# Side-chain swaps in a minibinder against TsaE

The target was TsaE, a tRNA threonylcarbamoyladenosine biosynthesis protein: MIDAENIVVATSDDMHAFGVRLGRSLSAGDLLVLTGPLGAGKTTLARGIGEGLGVRGPVTSPTFVLARTHPSIVGGPPLVHVDAYRLSEPIELDDLDIDFAGSVVLVEWGRGMVDAVASRWVDVEIERPTGAVGSDENEADAVDEPRHIRITRHDQDPA

The starting design was a helical minibinder of 82 residues: SKELWERVKERAGEVKTLKEFYEFIALAREFAGKDEEKRLAVSVYKASVDEEYGPDADAAYQARFHKQQAKSLVVELEILMR

The site on TsaE centred on a hydrophobic stretch of loop, Phe64 to Leu66, and the strand following it, Ala67 to His70. Around these lay basic residues (Arg56, Arg68, Arg86) and acidic ones (Glu92, Asp95, Asp97, Asp99). The binder met this surface with its third and fourth helices. All structures and outcomes here were predicted by a model, not observed in experiments.

## Arginine 82 to tyrosine

With tyrosine replacing the binder's C-terminal arginine, predicted binding went down. Arg82 had hydrogen-bonded to target Ser88 and formed a salt bridge with target Glu92, whereas the mutant could not be placed reliably. The missing positive charge was a likely cause, and the arginine stayed.

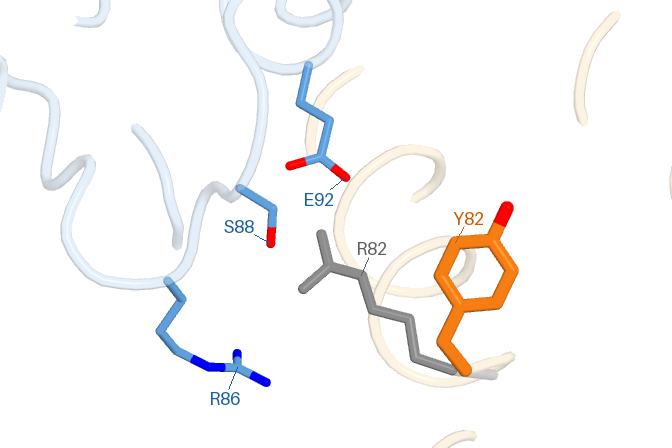
Arginine 82 (gray) to tyrosine (orange), with target Arg86, Ser88 and Glu92 in blue. The close-ups each come from a single predicted structure, whose polar contacts are dashed; a bond that most other predictions lack is treated as absent in the text.

## Glutamate 10 to alanine

The binding outlook for this first-helix swap was likely neutral. Neither side chain made a lasting contact with TsaE, so there was presumably little to gain or lose. The start remained the best design so far.

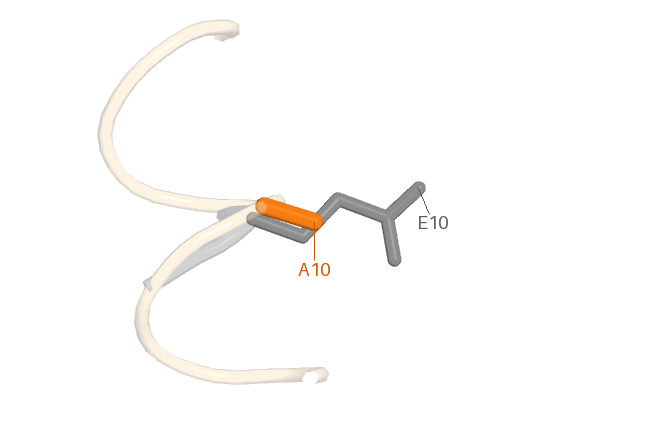
Glutamate 10 to alanine, with no target residue near enough to show.

## Isoleucine 79 to tyrosine

Tyrosine at this fourth-helix position was predicted to destabilize the complex and was not kept. Ile79 had rested against target Leu66 and Arg86, but the mutant's binding mode was uncertain. A long aromatic side chain may have been too much for a space that suited isoleucine.

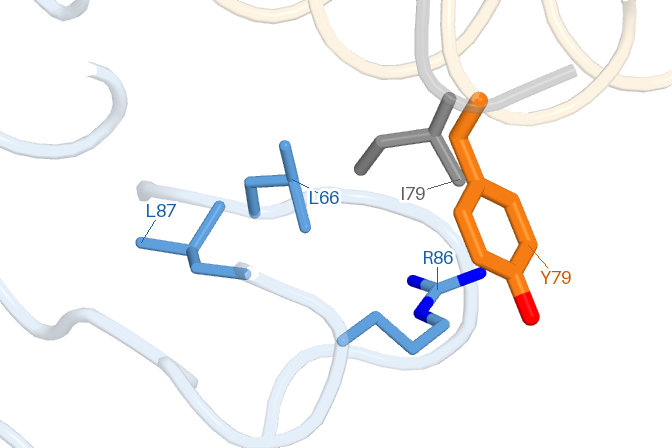
Isoleucine 79 to tyrosine, beside target Leu66, Arg86 and Leu87.

## Glutamate 78 to arginine

Predicted binding went up with this charge reversal on the fourth helix. Glu78 had sat close to target Asp95, acid beside acid, while Arg78 only grazed target Glu92. The gain therefore probably owed more to relieved repulsion than to a new pairing. This mutant became the best design so far.

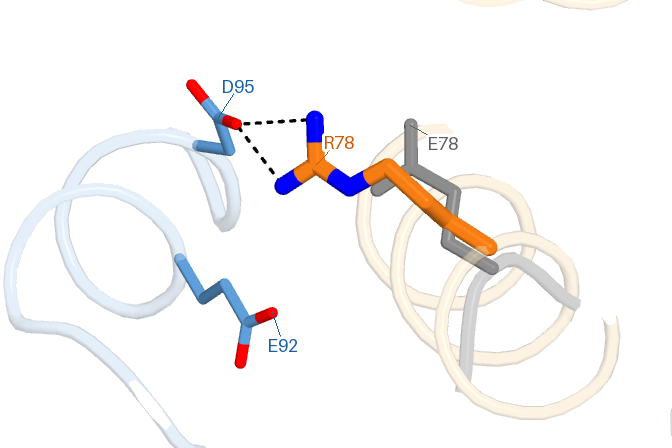
Glutamate 78 to arginine, near target Glu92 and Asp95.

## Lysine 71 to tyrosine

Added to the Arg78 design, this fourth-helix swap looked likely to hurt binding and was dropped. Both side chains lay against target Asp97, but tyrosine could not complement its charge. That may explain the decline, along with packing lost between binder Tyr61, Arg64 and Phe65 and target Pro78, Asp99 and Thr69, respectively.

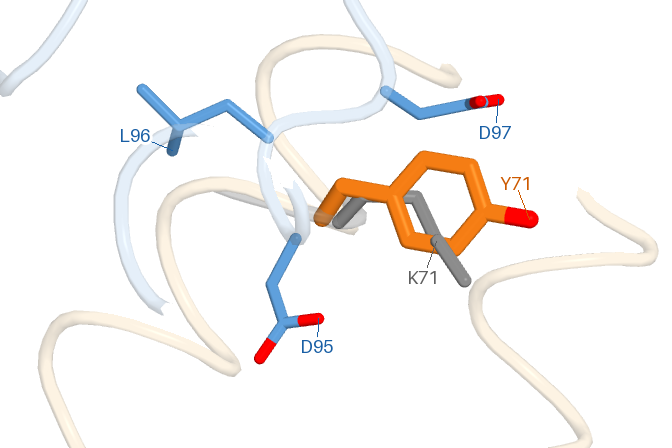
Lysine 71 to tyrosine, with target Asp95, Leu96 and Asp97.

## Serine 48 to aspartate

This third-helix swap left the modelled complex about as stable as before. Ser48 had only brushed target Val65 and Arg68; aspartate packed against the former and made a salt bridge with the latter. Elsewhere, binder Tyr61 and Arg82 gained hydrogen bonds to the target backbone, while binder Tyr61 and Phe65 lost packing. The changes may have cancelled out, and serine stayed.

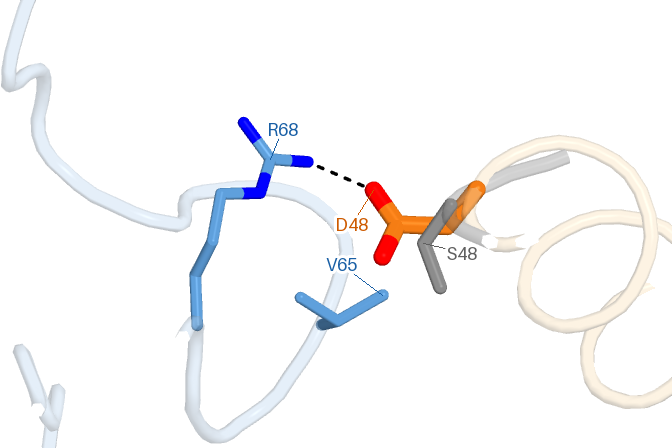
Serine 48 to aspartate, beside target Val65 and Arg68.

## Valine 44 to alanine

Predicted binding rose sharply when this third-helix valine became alanine. Both residues packed against target Phe64, and the differences appeared farther away. Binder Gln68 traded its hydrogen bond with target Thr69 for one to the backbone of target Leu96, and binder Arg82 gained one to the backbone of target Arg86. The smaller side chain plausibly let the helices settle more comfortably. Ala44 joined Arg78 in the best design so far.

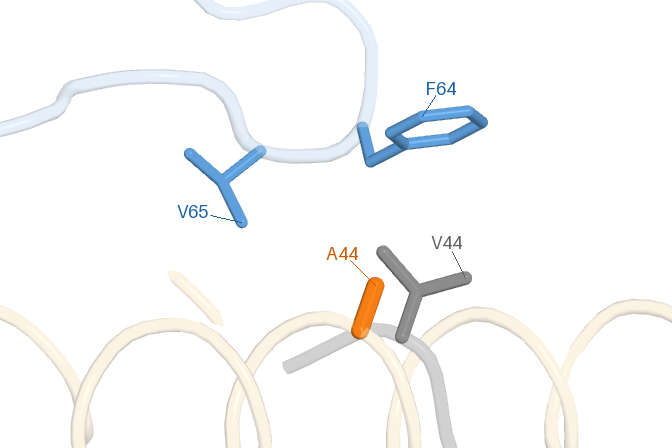
Valine 44 to alanine, with target Phe64 and Val65.

## Glycine 54 to aspartate

The binding outlook was likely negative for this swap in the loop after the third helix. Aspartate turned a glancing contact with target Arg56 into a salt bridge, and binder Glu52 gained packing against target Arg68, though binder Arg64 lost its packing against target Asp99. These contacts did not readily explain the decline; perhaps the loop needed glycine's flexibility. Gly54 was retained.

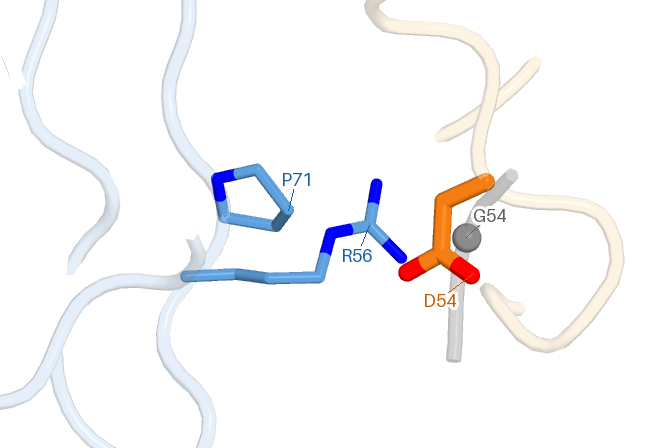
Glycine 54 to aspartate, near target Arg56 and Pro71.

## Serine 72 to lysine

Lysine here was predicted to destabilize the complex severely and was discarded. On the fourth helix, Ser72 had lightly touched target Leu66, Ala67 and Leu96, and the mutant had no dependable placement. A long, charged side chain probably could not fit among those nonpolar neighbours.

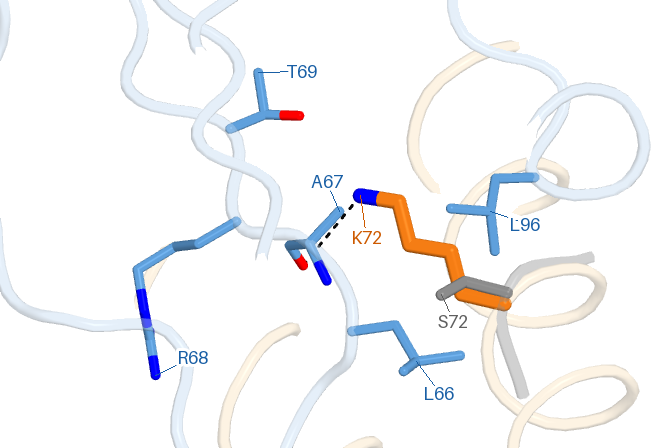
Serine 72 to lysine, with target Leu66 through Thr69 and Leu96.

## Tyrosine 45 to methionine

Predicted binding fell steeply with methionine at this third-helix position. Tyr45 had packed against target Val65 and hydrogen-bonded to the backbone of target Leu66. Methionine, lacking both ring and hydroxyl, scarcely reached that valine. New hydrogen bonds from binder Ser48 and Gln68 to target Arg68 and Thr69 apparently could not compensate, so tyrosine stayed.

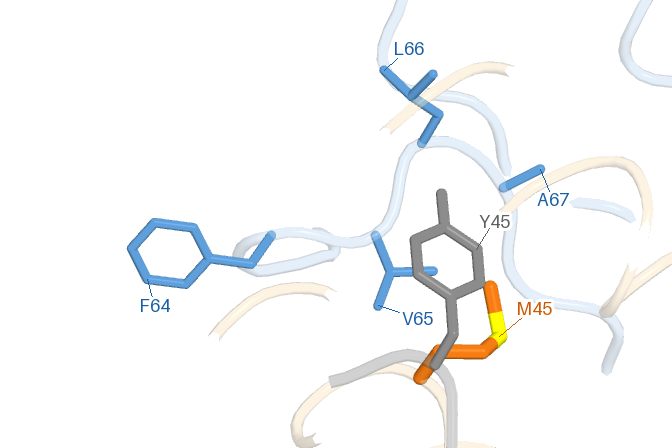
Tyrosine 45 to methionine, alongside target Phe64 through Ala67.

## Glutamine 68 to tyrosine

The computed binding outlook for this fourth-helix swap was strongly negative. Gln68 had hydrogen-bonded to the backbone of target Leu96, while the mutant's position on TsaE was left unresolved. A rigid ring presumably could not stand in for the slimmer amide, and glutamine was kept.

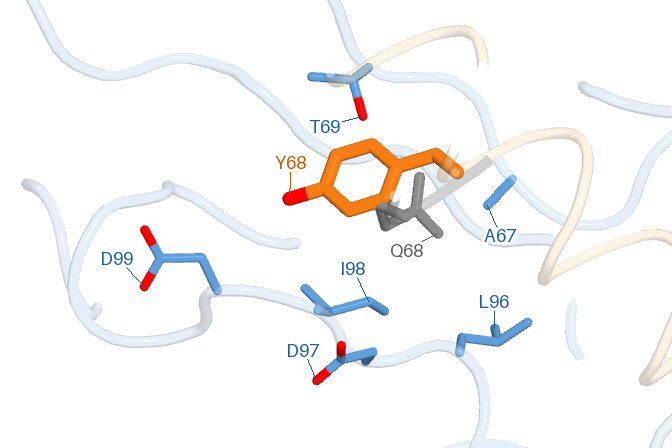
Glutamine 68 to tyrosine, with target Ala67, Thr69 and Leu96 through Asp99.

## Glutamate 52 to leucine

Leucine at the end of the third helix stabilized the modelled complex. Glu52 had paired with target Arg68 in the starting design, but by now it only skimmed target Arg56, Thr69 and Pro71. Leucine packed against target Arg56, Arg68 and His70, probably exploiting the nonpolar stems of the arginines. Binder Leu40 and Ala41 also took over from Ala44 against target Phe64, and binder Ser48 hydrogen-bonded to target Arg68. Leu52 was carried forward with Ala44 and Arg78.

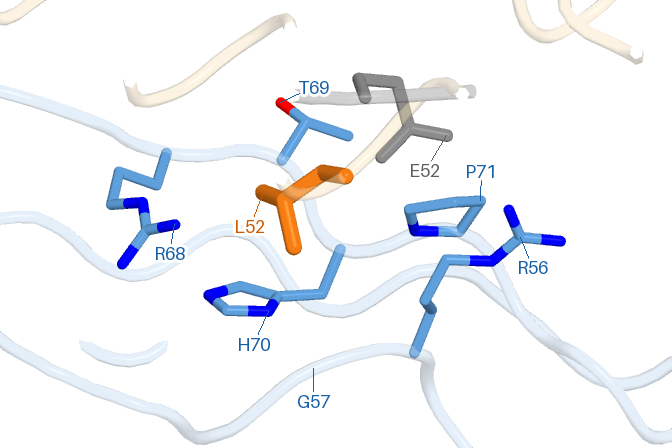
Glutamate 52 to leucine, among target residues including Arg56, Arg68 and His70.

## Alanine 41 to valine

Predicted binding dropped when this third-helix alanine became valine. Ala41 had sat against target Phe64, yet the larger valine hardly touched that ring, and binder Leu80 lost its packing there too. Although binder Glu76 gained a hydrogen bond to the backbone of target Leu66, the added bulk seemed to disturb the fit. Alanine stayed.

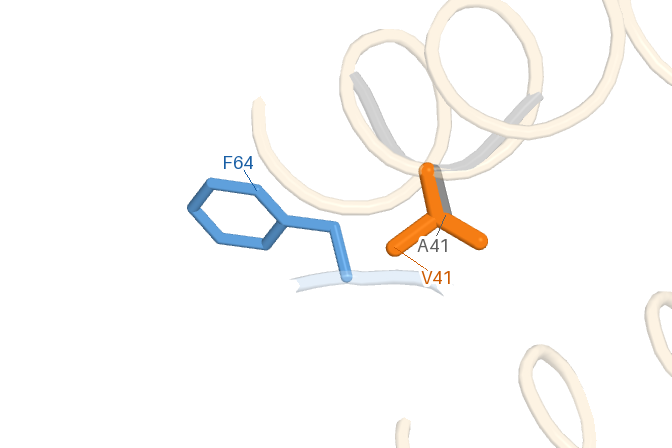
Alanine 41 to valine, beside target Phe64.

## Leucine 80 to glutamate

This swap late in the fourth helix looked likely to be neutral for binding. Leucine's packing against target Phe64 gave way to a salt bridge with target Arg86, while binder Ala44 regained contact with the phenylalanine. It seemed an even trade and was not adopted.

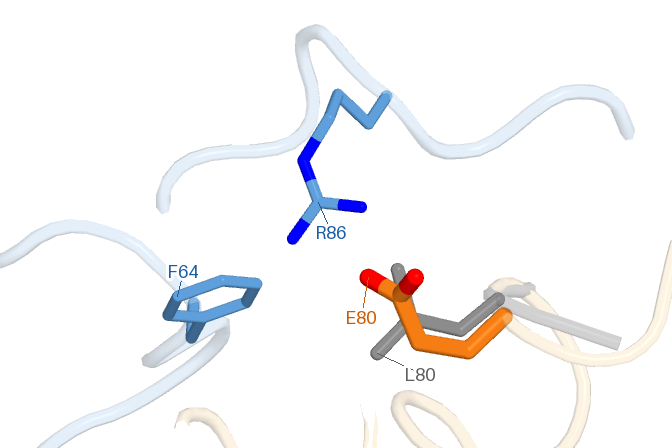
Leucine 80 to glutamate, with target Phe64 and Arg86.

## Phenylalanine 65 to valine

Valine at this fourth-helix position left the complex's predicted stability essentially unchanged. Either side chain packed against target Thr69, and in the mutant binder Arg64 picked up contact with target Asp97. The ring appeared dispensable, but with no improvement, Phe65 remained.

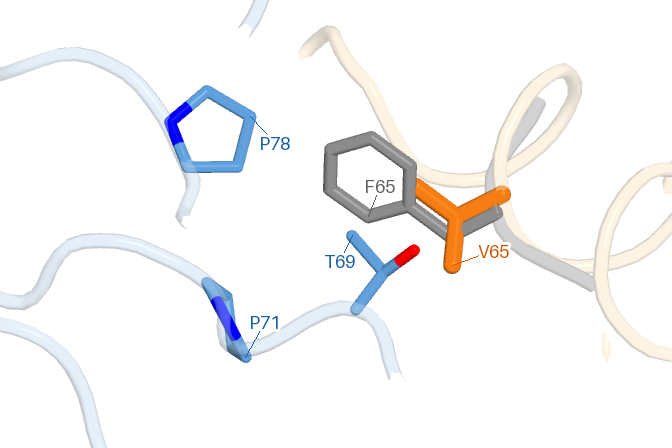
Phenylalanine 65 to valine, near target Thr69, Pro71 and Pro78.

## Ala44, Leu52 and Arg78 together

The best design overall combined valine 44 to alanine, glutamate 52 to leucine and glutamate 78 to arginine. It was predicted to bind far better than the start, with a confidently modelled interface.

Its sequence was: SKELWERVKERAGEVKTLKEFYEFIALAREFAGKDEEKRLAVSAYKASVDELYGPDADAAYQARFHKQQAKSLVVELRILMR

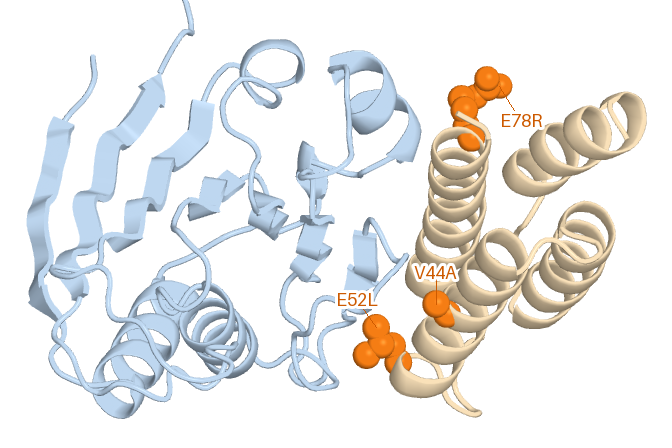
The final complex, with TsaE pale blue, the binder pale orange and the swapped side chains Ala44, Leu52 and Arg78 as orange spheres.

On the binder's third helix, the predictions favored small residues at 41 and 44 beside target Phe64, tyrosine at 45 to engage target Val65 and the Leu66 backbone, and leucine at 52 against target Arg56, Arg68 and His70. Glycine was preferred to aspartate at 54 in the following loop.

Along the fourth helix and tail, they favored a hydrogen-bonding glutamine at 68, a small residue at 72 and an aliphatic one at 79 against target Leu66, which the unvaried binder Val75 also covered. Basic side chains at 71, 78 and 82 suited the target's acidic patch of Glu92, Asp95 and Asp97.

They argued against an acid beside target Asp95, extra bulk at binder positions 41, 44 and 72, and tyrosine at 68, 71, 79 or 82. Nor was a salt bridge enough in itself: those introduced at binder positions 48, 54 and 80 brought no predicted gain.